# Editing a nanobody against a DUF7674 family protein

The target is a DUF7674 family protein from Rhodocyclales, or possibly one domain of it: MQTNAEFFRDARSKFPSLTEKADFHHLKYWGETPSEEQDSYSWFESVARALNSEMKREAYVKETRDFFAYVATILGNSSTEVQNCIDVAFVENLFWEVSPTKAGPYWALLPKSLQELYVDFHHRTPL

The starting nanobody, numbered sequentially along the chain like the target: QVQLVESGGGLVQPRGSLRLSCAASGFIFKYRQMSWYRQAPGKEREMVSTIQGSGSKTNYSDSVKGRFTISRDNAKNTVYLHMNSLKPEDTAVYYCNAGSFGRFPWGQGTQVTVSS

Predicted complex (target, then binder):
């Protein structure tokens, strides 16, 4: 995975249900639907918002696990550009305003490589 | 070390204008969405405006829509807030931070006072 545009296309193709959720949060926050040309980075902030919303509802567990595994695979096989997007746009924003109790089951599903990115930035877990 | 330094505040008349600046260092600025917040005495800090890393999209609180404009210069690692049609209720300390969530340590802020 060499560019955020490639990552954007691939994630949307493989995760259409999550894409619908992320596009809803993106539209609500920014006032426009995402475009590859302008939003390939910022859309992953919207993916994090969508997943945080599902965590607060204690829902979407299997789909979240599958997406976490996918992102960890991309992290290991990607350019510095895509790695930075995963770290800063996605992982840094996970668990925002999710209570420790509700975060726990999702943190347990987050692969170690992604947990390390989170702890490196936040200096704590979300628990 | 992350640093966010706000400047440009002051005392203005109602309906006046000010332009705030925020100089950022210690992180990769061009990818991060940046936000302005404000805190009036006795109130919680609130989001005022946010801008995407590219500068292509913005968001504003309802209280400032149509009066304030956020912009950025990625070559200078600086975000701006142009404030027009100022009201006494805009009186606050203004802060910048990364993202809509305020992820970094807060700076000193810059005081904006709109005389009534």
């Amino acid at each position: 995975m060499q560019t955020n545009a490639e990552f954007f296309r691939d994630a949307r193709s493989k995760f259409p249900s999550l894409t619908e959720k992320a596009d809803f949060h993106h539209l609500k926050y920014w006032g426009e639907t995402p475009s590859e040309e302008q939003d390939s980075y910022s859309w992953f902030e919207s993916v994090a918002r969508a997943l945080n919303s599902e965590m607060k509802r204690e829902a979407y567990v299997k789909e979240t696990r599958d997406f976490f595994a996918y992102v960890a695979t991309i992290l290991g096989n990607s350019s510095t550009e895509v790695q930075n997007c995963i770290d800063v746009a996605f992982v840094e924003n996970l668990f925002w305003e999710v209570s420790p109790t509700k975060a726990g089951p999702y943190w347990a599903l987050l692969p170690k490589s992604l947990q390390e990115l989170y702890v490196d930035f936040h200096h704590r877990t979300p628990l | 070390q992350v640093q966010l330094v706000e400047s440009g505040g002051g005392l203005v008349q109602p309906r006046g204008s000010l332009r705030l600046s925020c100089a950022a260092s210690g992180f990769i600025f061009k990818y991060r969405q940046m936000s302005w917040y404000r805190q009036a005495p006795g109130k919680e800090r609130e989001m005022v405006s946010t801008i995407q890393g590219s500068g292509s999209k913005t968001n504003y609180s309802d209280s400032v829509k149509g009066r304030f404009t956020i912009s950025r210069d990625n070559a200078k690692n600086t975000v701006y807030l142009h404030m027009n049609s100022l009201k006494p209720e805009d009186t606050a300390v203004y802060y910048c931070n990364a993202g809509s969530f305020g992820r970094f340590p807060w700076g000193q802020g810059t005081q904006v006072t709109v005389s009534s």

All structures and binding effects here are computational inferences, and none has been measured.

## R32Y

R32Y is predicted to be tolerated. Arg32, in the binder's CDR1, forms a salt bridge with target Glu92. Tyrosine gives that up but hydrogen bonds to target Asn84 and rests against Val88, which may compensate. With no net gain, the starting design remains the template.

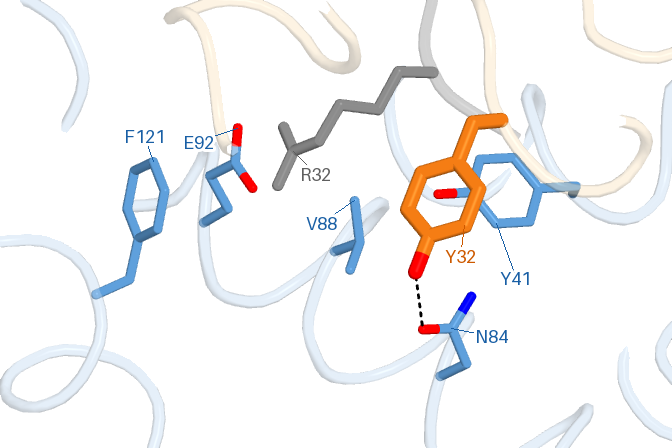
R32Y near target Asn84, Val88 and Glu92, with the old side chain gray, the new one orange and target residues blue. Dashes in these pictures mark polar contacts in a single prediction; a bond that most other predictions lack is treated as absent in the text.

## Y31I/R32P

The Y31I/R32P variant is far less likely to bind, by the model. It removes binder Tyr31, which lies against target Tyr41 and Asn84, along with the salt bridge to Glu92. Proline may also strain CDR1, but the variant has no reliable placement on the target from which to judge.

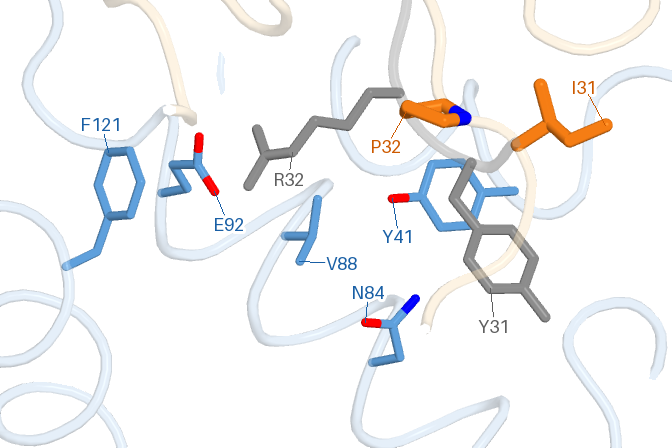
Y31I/R32P with target Tyr41, Asn84, Val88 and Glu92.

## F101I/R103W

In CDR3, F101I/R103W is predicted to be damaging. Binder Phe101 leans on target Asn93 and Trp96, while Arg103 touches that same tryptophan and hydrogen bonds to Asn93 and the Glu92 backbone. The new pair offers fewer hydrogen bond donors, a possible cause, though its position in the complex is too uncertain to tell.

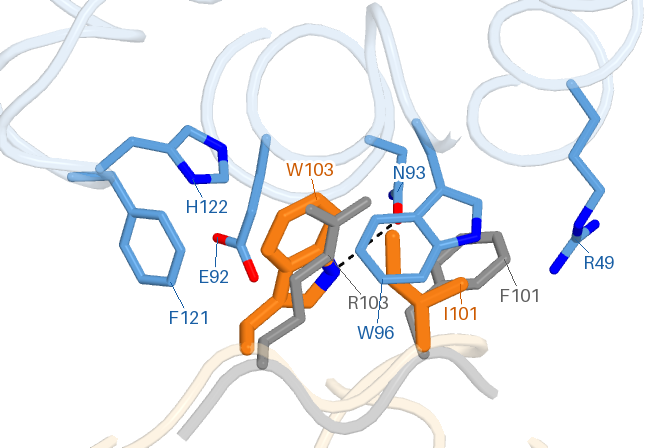
F101I/R103W with target Arg49, Glu92, Asn93 and Trp96.

## F101M

F101M is predicted to be tolerated. Methionine keeps the ring's contacts with target Asn93 and Trp96, reaches Arg49, and hydrogen bonds through its backbone to Trp96. A flexible nonpolar chain can apparently stand in for an aromatic one here, but the template stays unchanged.

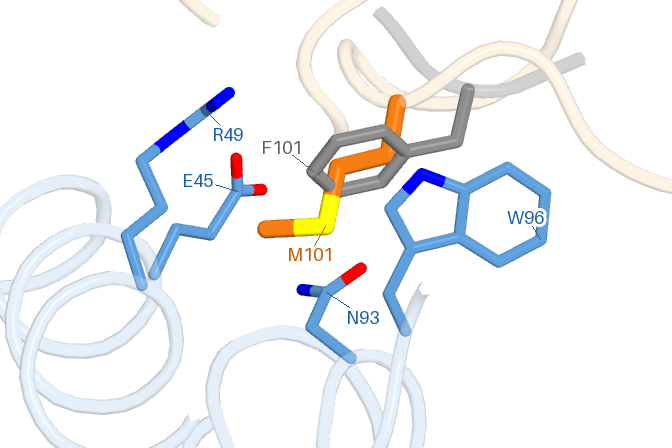
F101M among target Glu45, Arg49, Asn93 and Trp96.

## Y31F/F101D

By the model, Y31F/F101D is less likely to bind. One edit strips the hydroxyl from binder Tyr31, and the other puts a short, charged side chain where a ring met target Asn93 and Trp96. Either could be costly, and no dependable bound structure emerges to separate them.

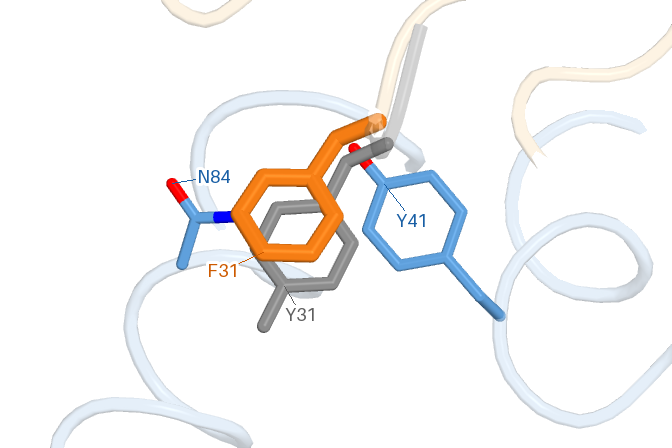
Y31F beside target Tyr41 and Asn84.

## T50I/K57R

The CDR2 pair T50I/K57R is predicted to be advantageous and becomes the template. Isoleucine meets target Tyr29 and Trp30 as threonine did, offering their rings more nonpolar surface. Arginine preserves lysine's contact with target Trp30, its salt bridges to Glu32 and Asp39, and its hydrogen bond to the Thr33 backbone. It also adds a hydrogen bond to target Gln38, as its broad guanidinium group can serve several partners. Both edits make chemical sense, and neither is tested alone.

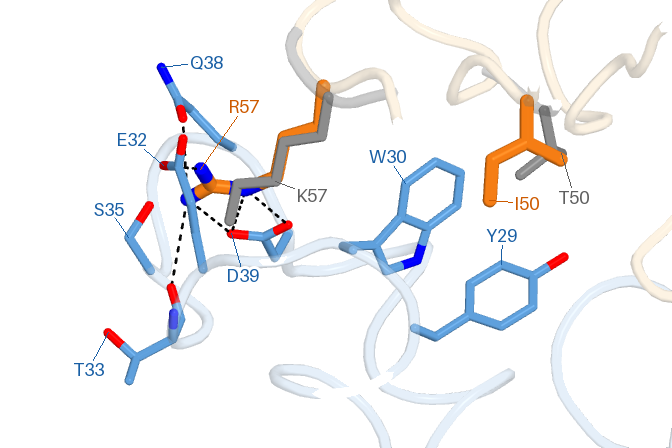
T50I/K57R with target Tyr29, Trp30, Glu32, Thr33, Gln38 and Asp39.

## R57F

The model rates R57F as much less likely to bind. Phenylalanine touches target Glu32, Glu37 and Gln38, but both of arginine's salt bridges, its hydrogen bonds and its contact with Trp30 are gone. This acidic patch, much of it on a target loop, appears to need a positive charge, which both lysine and arginine supply.

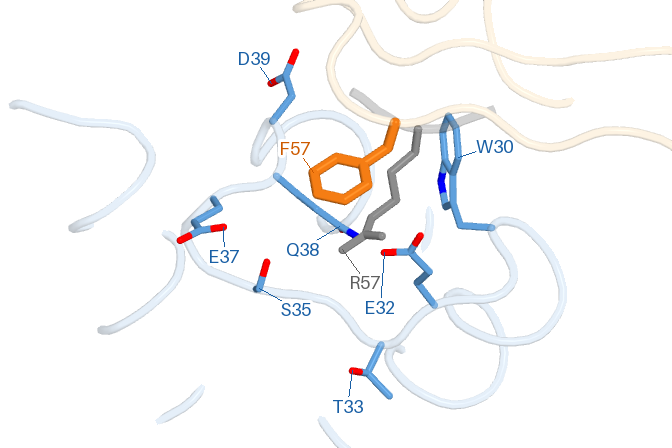
R57F by target Trp30, Glu32, Glu37, Gln38 and Asp39.

## Y31R/I51E

Y31R/I51E is predicted to be severely damaging, and the variant finds no convincing way to sit on the target. Arginine replaces the binder ring that lies against target Tyr41 and Asn84. Binder Ile51 only grazes target Trp30, but this position usually faces into a nanobody's fold, where a glutamate could be disruptive.

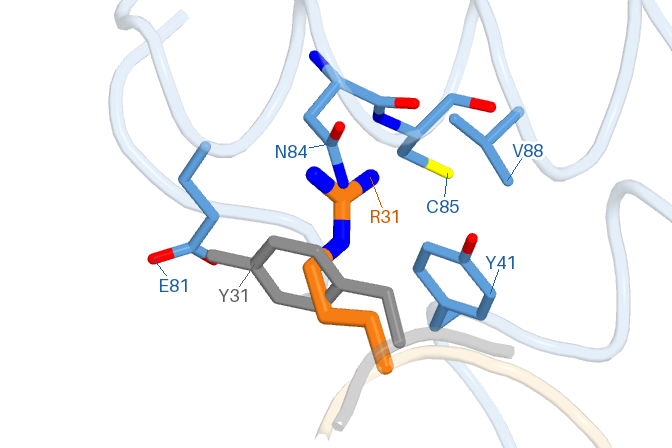
Y31R near target Tyr41, Asn84 and Val88, with the variant laid onto the template's pose.

## K30S

With K30S, the binder is more likely to bind, by the model, and the edit joins the template. Neither lysine nor serine at this CDR1 position keeps a steady hold on the target. Next door, however, binder Tyr31 gains a hydrogen bond to target Asn84 and a contact with Val88, while its packing against Tyr41 lapses. The smaller residue may help indirectly by letting the loop settle differently.

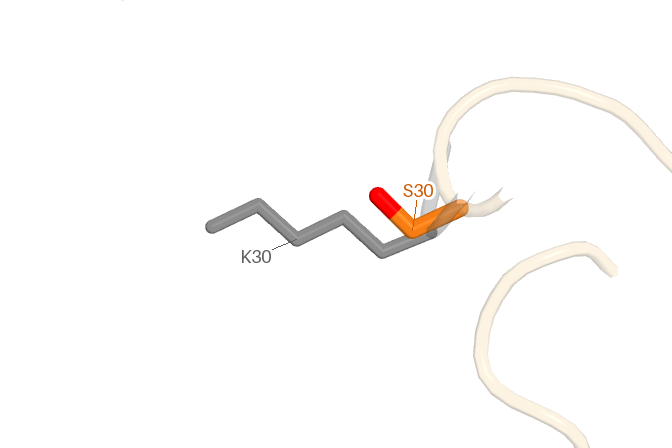
K30S, with no target residue close enough to be drawn.

## R32G/S100T

A large drop in predicted binding follows R32G/S100T. Glycine loses the salt bridge to target Glu92 and the contact with Val88, merely brushing Tyr41, and binder Tyr31 loses its hydrogen bonds too. In CDR3, threonine trades serine's bonds to target Tyr29 and Arg49 for bonds to Glu45 and Asn93. A loosened CDR1 is a plausible cause, although the threonine may contribute.

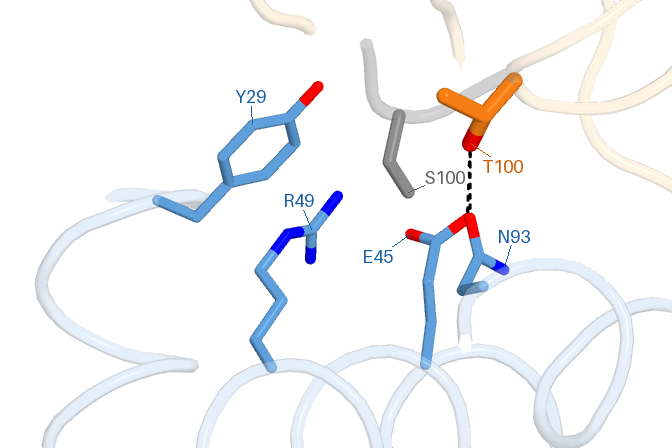
S100T among target Tyr29, Glu45, Arg49 and Asn93.

## Y31F/R32L

Y31F/R32L leaves the binder far less likely to bind, by the model. Phe31 has no hydroxyl, makes neither of tyrosine's hydrogen bonds, and moves from target Asn84 and Val88 to Glu81. Leu32 touches target Tyr41 and Val88 but cannot pair with Glu92. Nonpolar contact seems a poor substitute for the polar links these two residues make together.

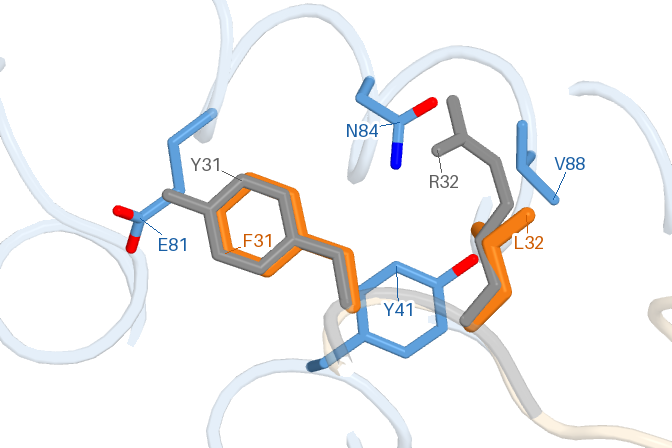
Y31F/R32L with target Tyr41, Glu81, Asn84 and Val88, the old binder laid onto the new pose.

## R32Y on the updated template

In a template that now carries K30S/T50I/K57R, R32Y is predicted to be strongly damaging. Tyrosine keeps the contact with target Val88 and replaces the Glu92 salt bridge with a hydrogen bond, while binder Tyr31 loses its bond to target Asn84.

The starting design tolerates this same edit, but its Tyr31 has no such bond to lose. That may explain the difference, and it shows why a neutral edit needs rechecking once its neighbors change.

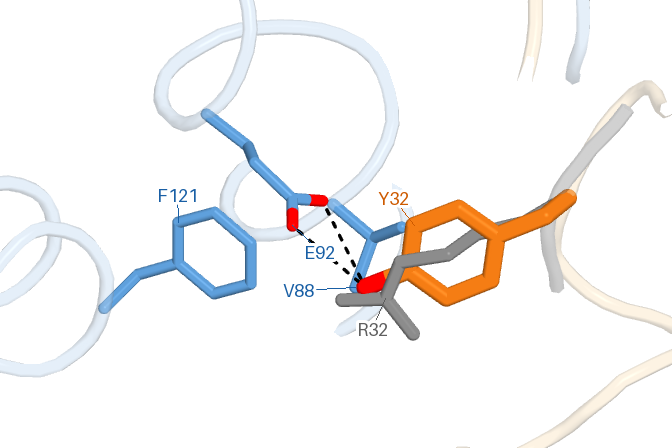
R32Y with target Val88, Glu92 and Phe121.

## R32F/S100E

R32F/S100E is less likely to bind, by the model. Binder Glu100 makes a salt bridge with target Arg49 and a hydrogen bond to Tyr29, a reasonable match. Phe32, however, retains only the contact with target Val88, and binder Tyr31 loses its bonds to Tyr41 and Asn84. The new charge pair may simply be too little to offset the losses in CDR1.

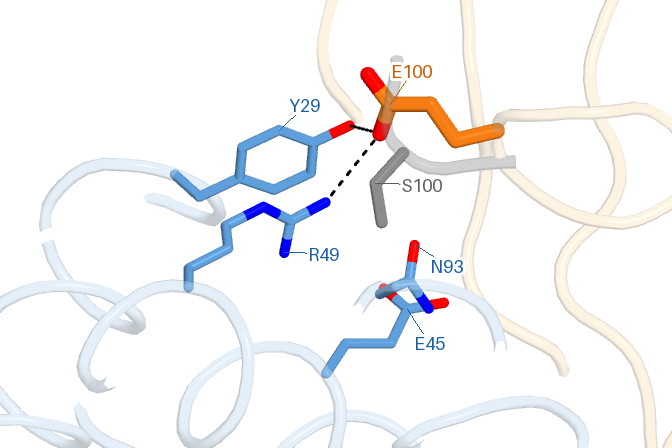
S100E among target Tyr29, Glu45, Arg49 and Asn93.

## I51L

I51L, in CDR2, is predicted to be damaging. Both side chains scarcely reach target Trp30, so direct contacts do not explain the result. Further off, binder Tyr31 loses its hydrogen bond to target Asn84 and its contact with Val88. Isoleucine's particular shape may help support the binding loops.

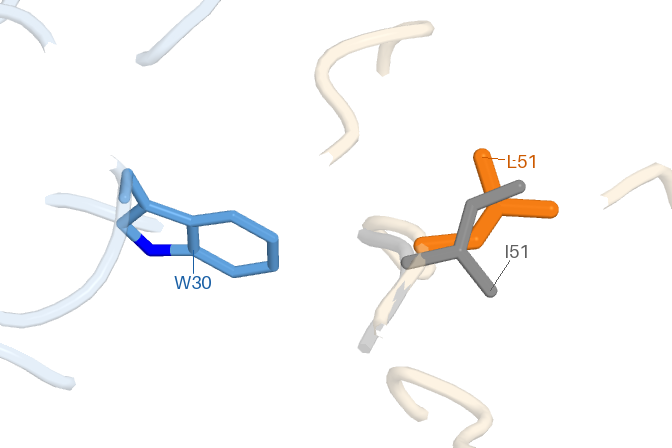
I51L near target Trp30.

## F104G

The CDR3 edit F104G is predicted to be advantageous and is carried into the template. Binder Phe104 sits against target Phe121, whereas glycine makes no lasting contact. Binder Arg32 now meets Phe121, Ser100 hydrogen bonds to target Glu45, and the Phe101 backbone bonds to target Tyr29, although Phe101 leaves Trp96. Removing the ring may give CDR3 the room or flexibility to fit better overall.

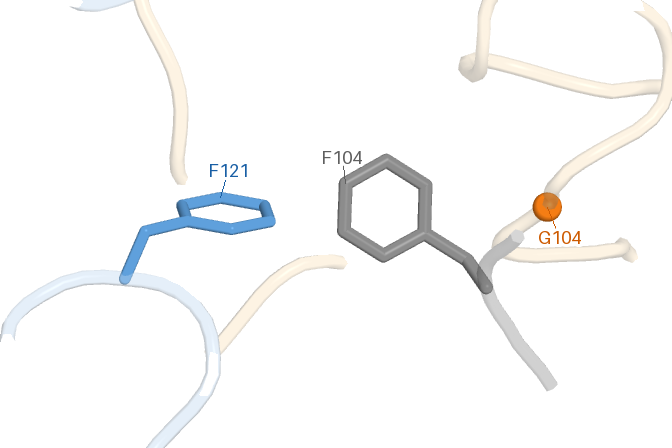
F104G next to target Phe121.

## R32H/Q33Y

By the model, R32H/Q33Y is much less likely to bind, and its placement is unresolved. Histidine is shorter than arginine and mostly uncharged, making it a weak partner for target Glu92. Binder Gln33 hydrogen bonds to target Tyr29 and Glu45 while nestling against Tyr29 and Trp30, a spot that a tyrosine could crowd. The blame cannot be divided between them.

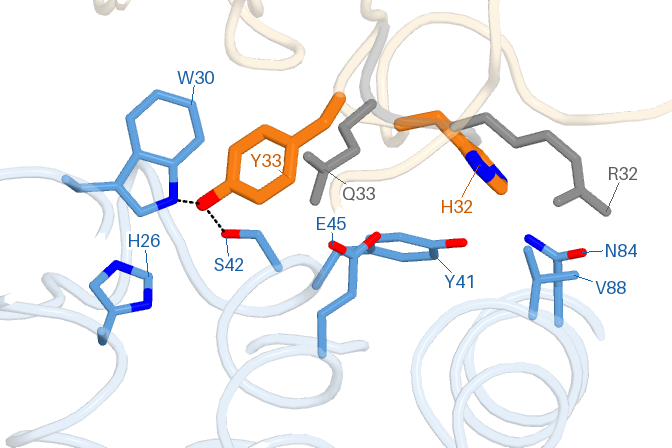
R32H/Q33Y with target Trp30, Tyr41, Glu45 and Val88.

## I50L/R103Y

I50L/R103Y is predicted to be heavily damaging. Leucine still meets target Tyr29 and Trp30. Tyr103 stays against target Trp96 and hydrogen bonds to Arg49, but forfeits arginine's salt bridge to Glu92 and hydrogen bond to Asn93. The lost charge is the obvious suspect, yet binder Arg57 also loses its bond to the target Thr33 backbone, so a shift in CDR2 may share the cost.

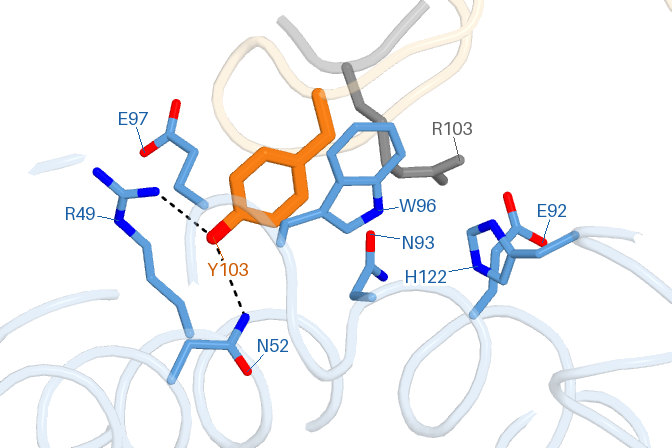
R103Y with target Arg49, Glu92, Asn93 and Trp96.

## R57Y/N59I

The model makes R57Y/N59I far less likely to bind. Tyr57 touches target Trp30 and Glu32 without any of arginine's salt bridges or hydrogen bonds. Ile59 lies against target Tyr29 and Trp30 but cannot reproduce asparagine's bond to the Tyr29 backbone. The result echoes R57F, though here either edit could contribute.

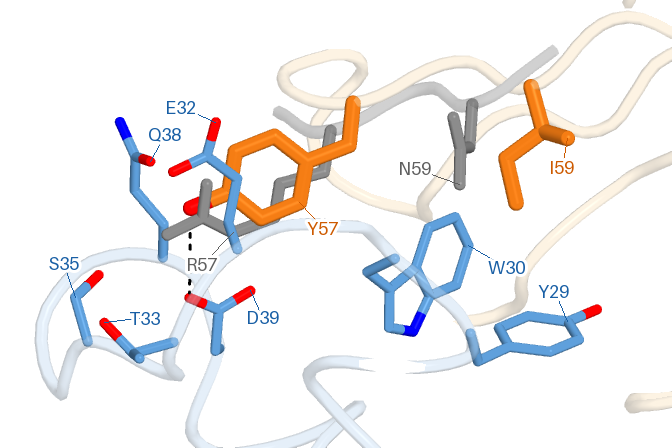
R57Y/N59I with target Tyr29, Trp30, Glu32 and Asp39.

## The final design

The best design carries K30S/T50I/K57R/F104G. By the model, it is far more likely to bind than the starting nanobody, and its interface is predicted with confidence.

Its sequence is: QVQLVESGGGLVQPRGSLRLSCAASGFIFSYRQMSWYRQAPGKEREMVSIIQGSGSRTNYSDSVKGRFTISRDNAKNTVYLHMNSLKPEDTAVYYCNAGSFGRGPWGQGTQVTVSS

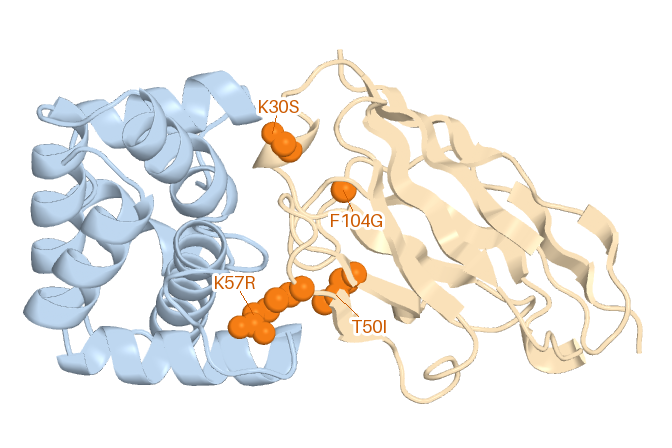
The final complex, with the target pale blue, the binder pale orange and the side chains that differ from the start as orange spheres.

## What this target wants from a binder

The predictions favor positive charge at two acidic sites. Binder position 57 needs a long, basic side chain for target Glu32 and Asp39, with arginine also reaching Gln38. Arginines at binder positions 32 and 103 share target Glu92 and lie against Phe121 and Trp96, respectively.

The helical target residues Tyr29 and Trp30 suit a mix of nonpolar surface and hydrogen bonding, supplied by binder Ile50, Gln33, Gln52 and Asn59. Binder Tyr31 provides a similar mix at target Asn84 and Val88, and several weaker variants lose its bond to Asn84. In CDR3, Ser100 bonds to target Glu45, and position 101 appears to want a sizable nonpolar residue, with methionine matching phenylalanine in the starting design.

Away from these contacts, the model prefers serine at binder position 30 and glycine at 104 to the larger originals, and isoleucine at 51 to leucine. The predictions argue against aromatic rings at 57, against replacing Arg32 once CDR1 has been refined, and more tentatively against replacing Tyr31 or Arg103, which are changed only alongside other edits.